Side-chain edits in a minibinder against a THAP-type domain-containing protein

The binder covered a surface of helices and loops on a THAP-type domain-containing protein from Boreoeutheria, where nonpolar side chains lay among lysines and an arginine. All structures and outcomes were computed, with no affinity measurement behind them.

Target sequence: MVKCCSAIGCASRCLPNSKLKGLTFHVFPTDEKVKRKWVLAMKRLDVNAAGMWEPKKGDVLCSRHFKKTDFDRTTPNIKLKPGVIPSIFDSPSHLQTESSGSVFF

Starting binder, 90 residues: MPYAGMSKAERRRFADATLAEMRRRVAKPGPLSPSEMQAIAEMVINVMMAVDEQPKIKRAFIKAAREILKDRPEIKKFADEIMAYYEDDQ

Predicted starting complex, target first:
């Protein structure tokens, strides 16, 4: 079984070496409002259809997209705090030498 | 870039700069392309994420964004839907 991070451009996969690198993988929340904030944060939109990508059961987002403070560290299992929204979506920065660099918009 | 490191003043400036850019983009002649509408939608999301914990800034942005987009109904409708997920229902 191989779970792939749902973020556009993220190559993270839940493999044995992924856990050795400290990555964790988190299912989308069932609360519809929070789930939609995850999809919006990932920018997985279709403005032509006036819609959004729909997560399927078992779809995951890797821990790289969350702040350290988003995790409950009081237990041995790494878990997201209730209601947290992913906020970290980087673009490749090494492209600056040709046409683009990291952008916020 | 994570918004967690921004001060309140930086978040306000980010929201204001985004509004100014939205005004420039909607002022151009002719219809907006799908890629242009996508960019505006992403700008709205970025501000919502940056000011979600700043209720006064969030409310001010939402009000201004609705005014800016009033003459662009397709993107206004989508932007309103986006912002609704971040509004505190009061």
């Amino acid at each position: 079984m191989v779970k792939c991070c749902s973020a556009i451009g993220c190559a993270s996969r839940c493999l044995p070496n992924s856990k050795l690198k400290g990555l964790t993988f988190h299912v989308f929340p069932t609360d519809e409002k929070v789930k939609r904030k995850w999809v919006l944060a990932m920018k997985r939109l279709d403005v032509n259809a006036a819609g959004m990508w729909e997560p399927k059961k078992g779809d995951v987002l890797c821990s790289r997209h969350f702040k350290k403070t988003d995790f409950d560290r009081t237990t041995p299992n790494i878990k997201l705090k209730p209601g947290v929204i992913p906020s970290i979506f980087d673009s490749p920065s090494h492209l600056q030498t040709e046409s683009s660099g990291s952008v916020f918009f | 870039m994570p918004y967690a490191g921004m001060s309140k003043a930086e978040r306000r400036r980010f929201a204001d700069a985004t509004l100014a850019e939205m005004r420039r983009r909607v002022a151009k002649p002719g219809p907006l392309s799908p890629s242009e509408m996508q960019a505006i939608a992403e700008m709205v999301i970025n501000v919502m994420m940056a000011v979600d914990e700043q209720p006064k800034i969030k409310r001010a942005f939402i009000k201004a964004a609705r005014e800016i987009l009033k003459d662009r109904p397709e993107i206004k409708k989508f932007a309103d839907e986006i912002m609704a997920y971040y509004e505190d229902d009061q």

From binder helix 2, I45 lay against target L40, K43 and L45, M37 against target V47, and M49 against target A41 and S87. From helix 4, F78 covered target L45, V47 and A50, while I82 and Y85 met target L40. Each mutant was made from the best design so far, and every edit was in the binder.

P2→S with F78→R was predicted to weaken binding to the target. Loop residue P2 had made no steady contact, whereas F78 had covered a nonpolar patch. Arginine may have been too polar for that surface, but the mutant could not be placed reliably, and neither edit was kept.

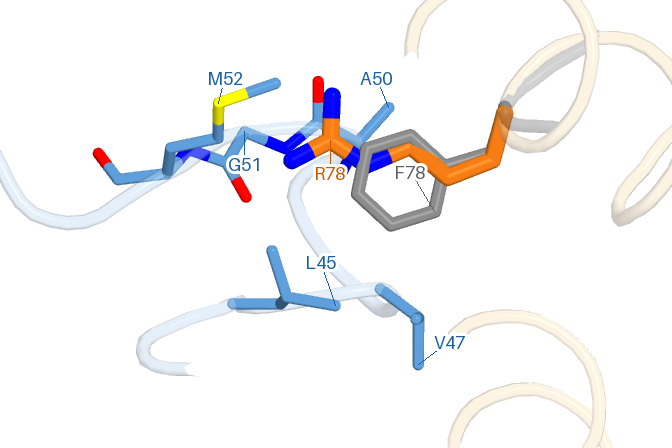
F78→R laid onto the earlier pose near target L45, V47 and A50, with the old side chain gray, the new one orange and target residues blue. The close-ups each come from a single predicted structure, whose polar contacts are dashed; the description keeps to bonds found in a majority of the models.

Q54→D with F78→L probably made no difference to binding, according to the predictions. Loop position 54 had no steady contact either way. In a shifted pose, leucine met target V47, A50 and G51 but not L45, and binder E81 gained target M52, while binder F14, P34 and Q38 lost contacts. An aromatic ring therefore seemed dispensable at position 78. The starting design was retained.

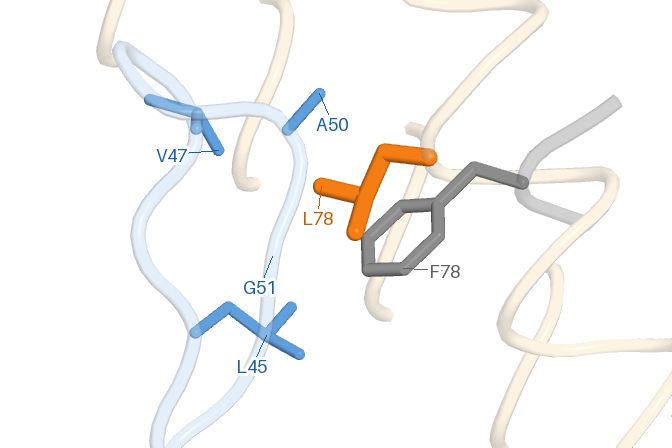
F78→L beside target L45, V47, A50 and G51.

With Y3→F and I45→R, the predicted hold of the binder on the target loosened greatly. Y3, in a loop, had no consistent partner, but I45 had sat among target L40, K43 and L45. A positive charge between two leucines and a lysine was a plausible cause, although no dependable pose emerged. Both edits were dropped.

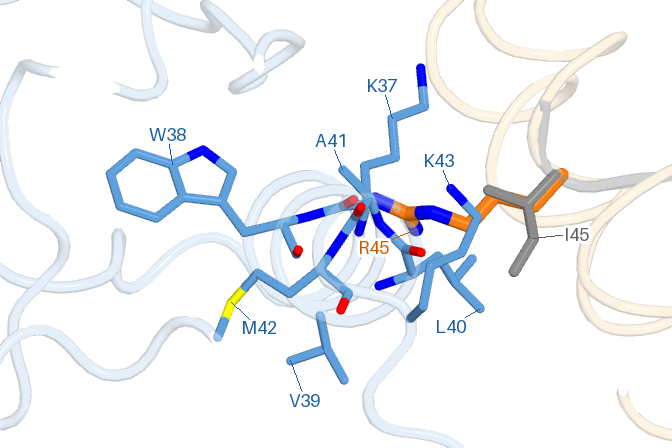
I45→R laid onto the earlier pose near target L40, A41 and K43.

F14→I with N46→Y was predicted to weaken binding severely. F14 in helix 1 had rested on target F105, and N46 in helix 2 had hydrogen-bonded to target K43. The bulkier tyrosine may have disrupted that bond, and isoleucine offered no ring to pair with the target phenylalanine. The mutant's placement was uncertain, and it was set aside.

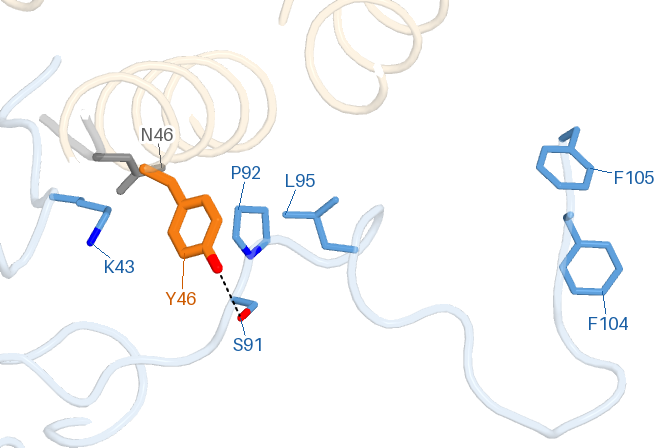
N46→Y with target K43, L95, F104 and F105.

M1→S with Q38→R probably left modelled binding as it was. Position 1 only grazed the target before and after. In helix 2, Q38 had lain against target V47; the pose moved, and arginine instead contacted target L45 and hydrogen-bonded to the backbone of target K43 and L45. These new bonds brought no evident net gain, and the edits were not carried forward.

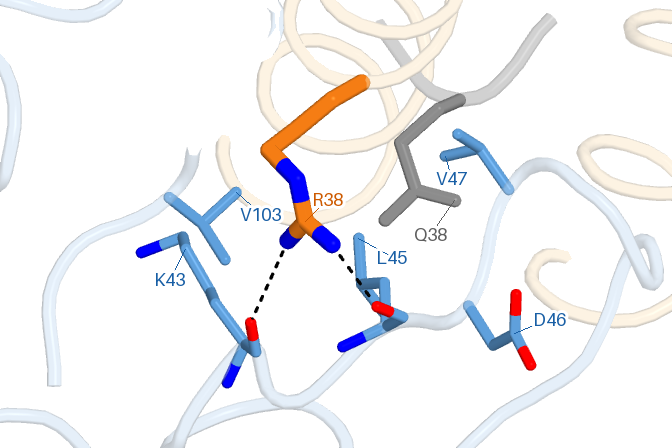
Q38→R with target K43, L45, D46 and V47.

With M49→D and Y86→F, the computed hold loosened sharply. M49 had contacted target A41 and S87, and Y86 in helix 4 had leaned on target K37. Phenylalanine preserved the ring, whereas aspartate replaced a long nonpolar chain with a short charged one, making it the likelier cause. No reliable pose was available to support that inference, and the pair was discarded.

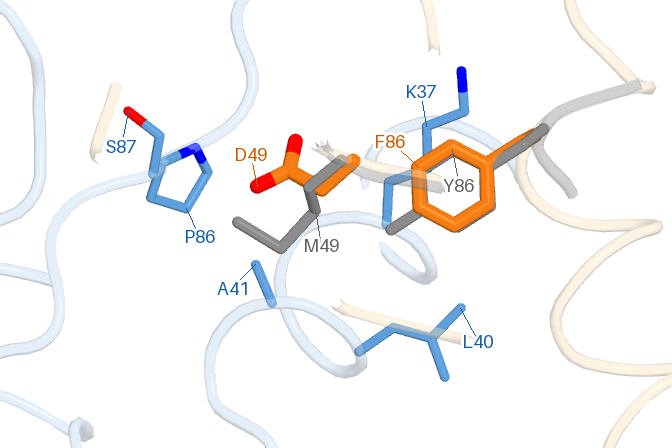
Y86→F and M49→D laid onto the earlier pose near target K37, L40, A41 and S87.

D52→R with Y86→D was predicted to weaken binding greatly. Both original residues had engaged target K37, loop residue D52 through a salt bridge and Y86 through packing. Reversing the charge of one and removing the ring of the other presumably deprived that lysine of both partners. The complex could not be modelled with confidence, and neither edit was kept.

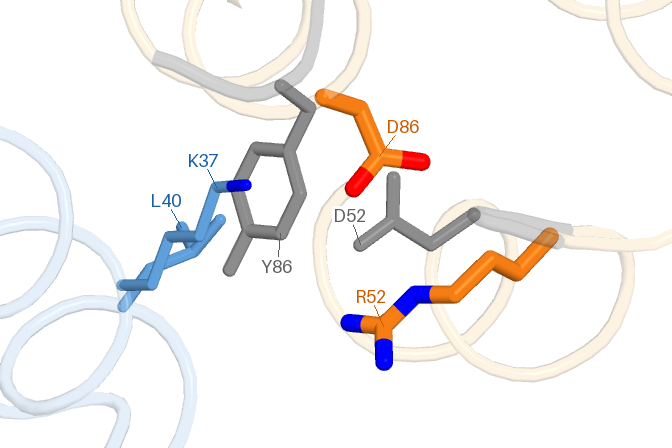
Y86→D and D52→R beside target K37 and L40.

M49→F with A84→E probably impaired binding, as computed. A84 in helix 4 had only brushed target K33. Phenylalanine kept position 49 nonpolar, but its rigid ring may have fitted against target A41 less well than flexible methionine. The new contacts remained unresolved, and the starting design stood.

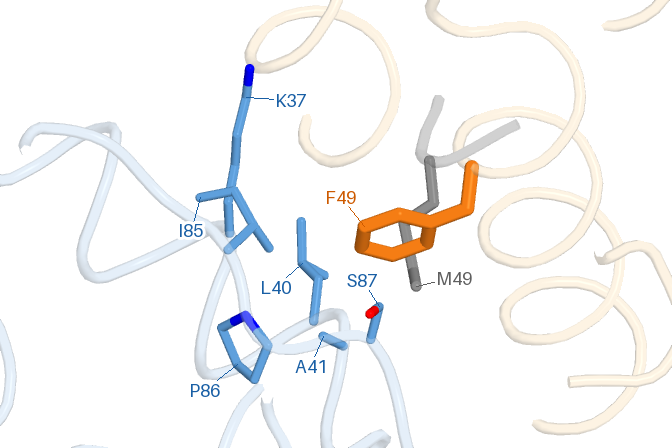
M49→F with target K37, L40, A41 and S87.

With M1→I and E42→D, the predicted hold loosened markedly. M1 had skimmed target S87 and F104, while E42 in helix 2 had lain against target K43. Aspartate kept the charge but was one carbon shorter, so reach may have mattered. The old contacts did not explain so large a loss, and no trustworthy new pose emerged. Both edits were dropped.

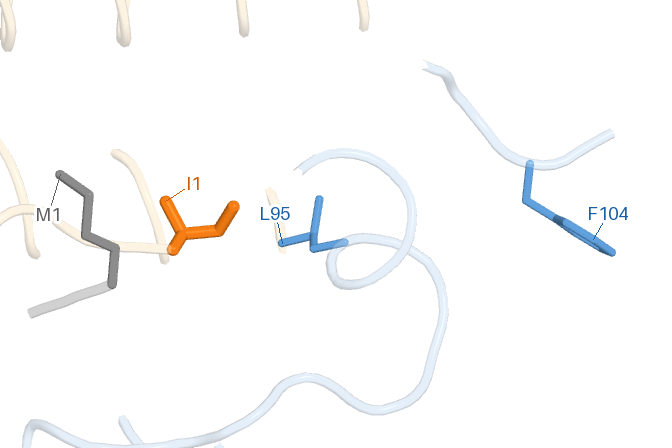
M1→I near target L95 and F104.

P34→M with M37→L was predicted to weaken binding by a wide margin. These helix 2 residues had contacted target N48 and V47, respectively. Branched leucine may have fitted the valine poorly, or methionine may have been unsuitable at position 34. The mutant had no well-defined placement and was not kept.

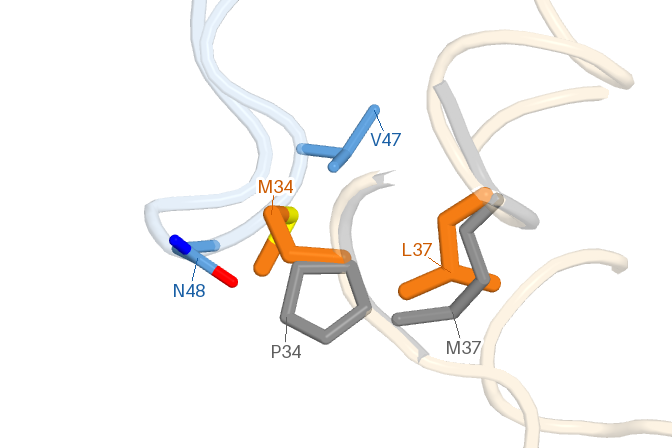
P34→M and M37→L laid onto the earlier pose beside target V47 and N48.

P34→A with Y85→V probably improved binding, by the predictions. Y85 had spread over target K33, R36, L40 and M52, whereas valine sat against R36, K37 and L40. Alanine made only glancing contact where P34 had rested on target N48. Binder Q38 also gained target L45, and binder M49 lost target S87. A compact side chain at position 85 may have seated helix 4 better, though neither edit was tested alone. This mutant became the best design so far.

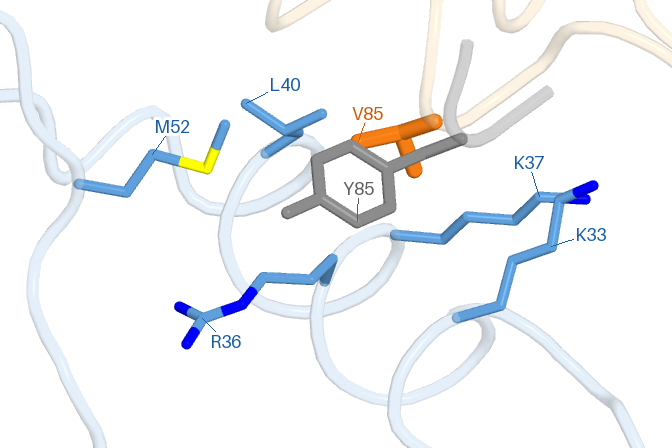
Y85→V among target K33, R36, K37, L40 and M52.

With M1→S and E81→K, the modelled hold tightened. E81 in helix 4 had scarcely reached target A50 and M52, but lysine hydrogen-bonded to the backbone of A50. Serine lost a backbone hydrogen bond that M1 had made with target S87 in the preceding design. Lysine's ability to donate a bond to a backbone carbonyl offered a plausible explanation, although the effects were not separated. Both edits were carried forward.

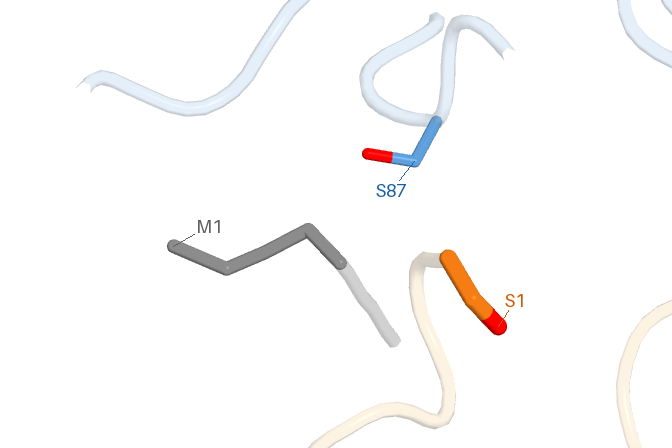
M1→S near target S87, with the old binder laid onto the new pose.

A34→R with F78→M was predicted to strengthen binding. Position 34 stayed at the fringe of target V47 and N48. F78 had covered target L45, V47, A50 and G51, and methionine exchanged L45 for M52, perhaps because a flexible chain followed this surface more closely. Binder K77 gained target A50, while binder E21 and Q38 lost contacts. With both edits, this became the best design so far.

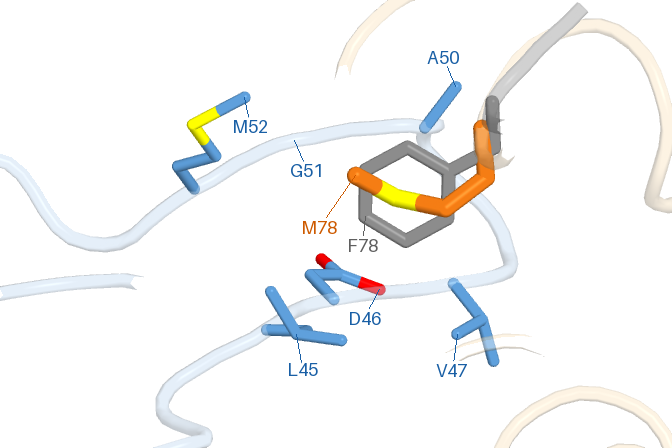
F78→M with target L45, V47, A50, G51 and M52.

M43→A with I45→H probably impaired modelled binding. Of the three target residues that isoleucine had met, histidine kept only L40, suggesting that a polar ring suited the site poorly. The pose shifted, breaking the bond from binder N46 to target K43 and the packing of binder P2 and M49. Binder A43 in helix 2 newly reached target F105, and binder D89 formed a salt bridge with target K33, but these apparently did not compensate. Neither edit was kept.

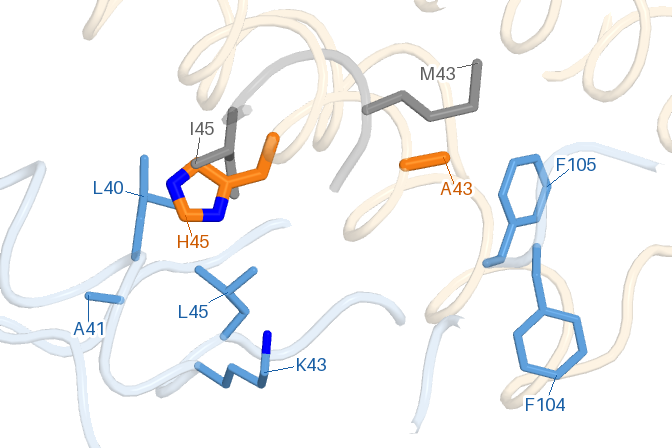
I45→H and M43→A with target L40, K43, L45 and F105.

With S1→D and E42→V, the predicted hold loosened. Aspartate turned a faint contact with target K67 into a salt bridge. Valine still lay against target K43, but binder I45 lost target L45, which binder M78 picked up. Removing a long acidic side chain beside target K43 may have cost more than the terminal salt bridge supplied. The pair was set aside.

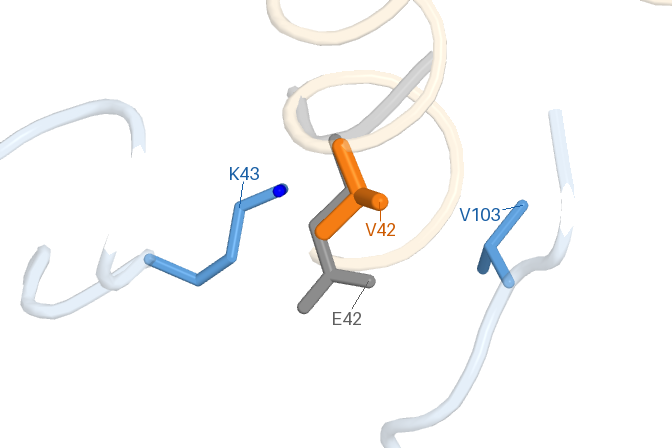
E42→V beside target K43 and V103.

P2→N with M78→Y was predicted to weaken binding. Asparagine lost the contact that P2 had by then made with target S87. In an altered pose, tyrosine added target D46 and a hydrogen bond to the backbone of G51, but gave up M52. Binder K77 also left target A50, while binder Q38 regained target V47. Lost packing at either edited site could have been responsible, and both edits were dropped.

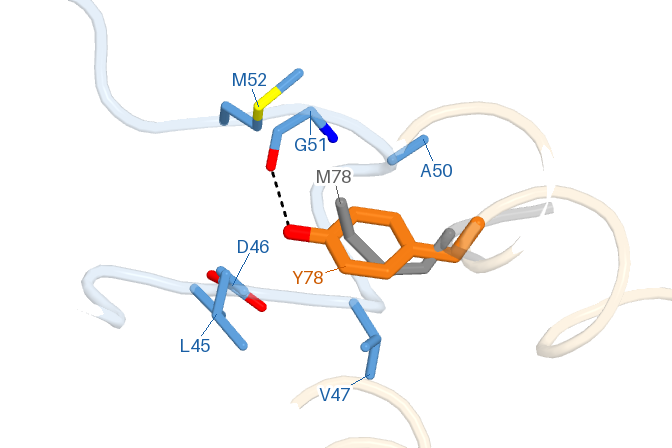
M78→Y with target D46, V47, A50, G51 and M52.

V85→W with D88→F probably impaired binding, as calculated. Tryptophan kept valine's contacts with target R36, L40 and M52 and added V39. Loop residue D88 had only grazed target K33, whereas phenylalanine lay against K33 and R36. Binder Q38 and K81 gained contacts too, although binder M78 lost target G51. These mostly broader contacts did not explain the result, and the mutant was not kept.

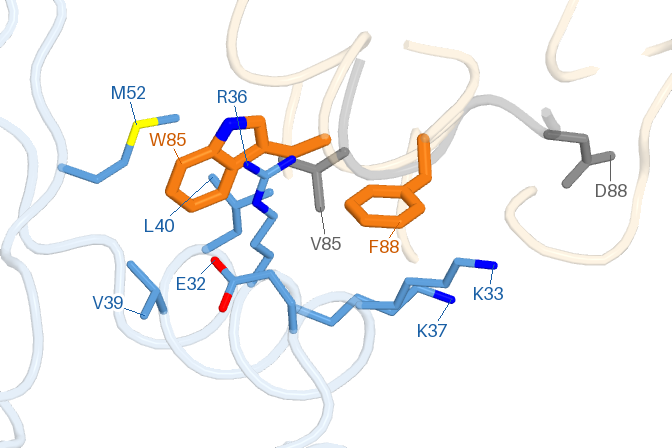
V85→W and D88→F with target K33, R36, V39, L40 and M52.

With Y86→Q and D88→M, the computed hold loosened. Y86 had covered target K37 and L40, but glutamine reached only L40, while methionine gained target R36. The tyrosine ring may have given the lysine's hydrocarbon stem a surface that glutamine could not. Neither edit was carried forward.

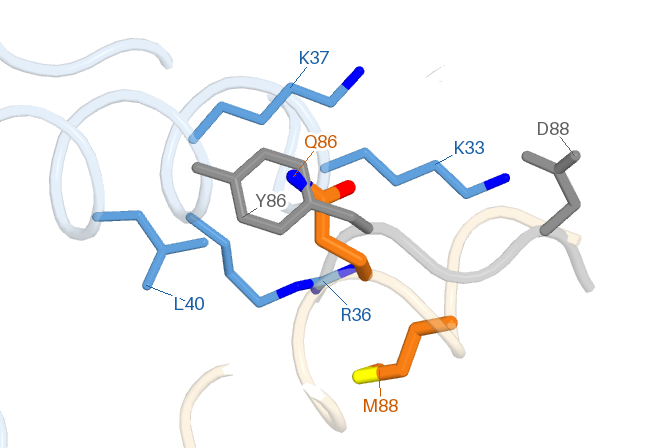
Y86→Q and D88→M beside target K33, R36, K37 and L40.

The best design overall carried M1→S, P34→R, F78→M, E81→K and Y85→V. It was predicted to bind far better than the start, with a confidently modelled interface.

Final sequence: SPYAGMSKAERRRFADATLAEMRRRVAKPGPLSRSEMQAIAEMVINVMMAVDEQPKIKRAFIKAAREILKDRPEIKKMADKIMAVYEDDQ

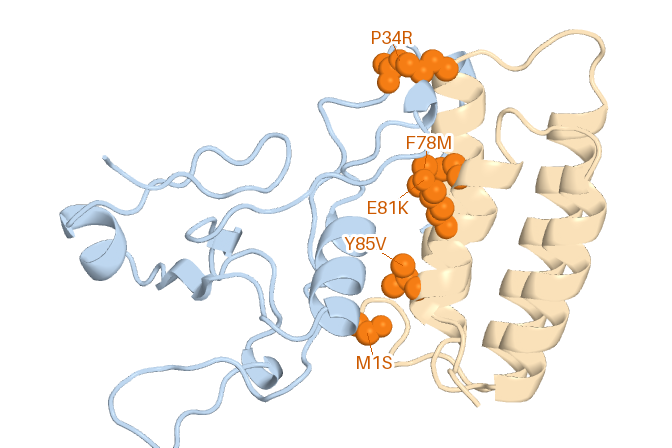
The whole final complex, with the target pale blue, the binder pale orange and side chains that differ from the start as orange spheres.

Because edits came in pairs, preferences at single positions remained inferences. The predictions favored a nonpolar center, with binder I45 and I82 on target L40, and binder M37 and M49 on target V47 and A41. In helix 4 they favored flexible M78 across target V47, A50, G51 and M52, compact V85 against target R36 and L40, and K81 as a hydrogen-bond donor to the backbone of target A50. Two target lysines each had a pair of binder partners: K43 had the long acid E42 and the amide N46, while K37 had the acid D52 and the ring of Y86.

The predictions disfavored mutants that put charge at binder positions 45, 49 or 78, a polar ring at 45, or larger aromatic rings at 49 or 85, as well as those that replaced the partners of either lysine. Overall, they favored moderately sized nonpolar side chains at the center and intact lysine pairings over extra contacts at the binder's ends.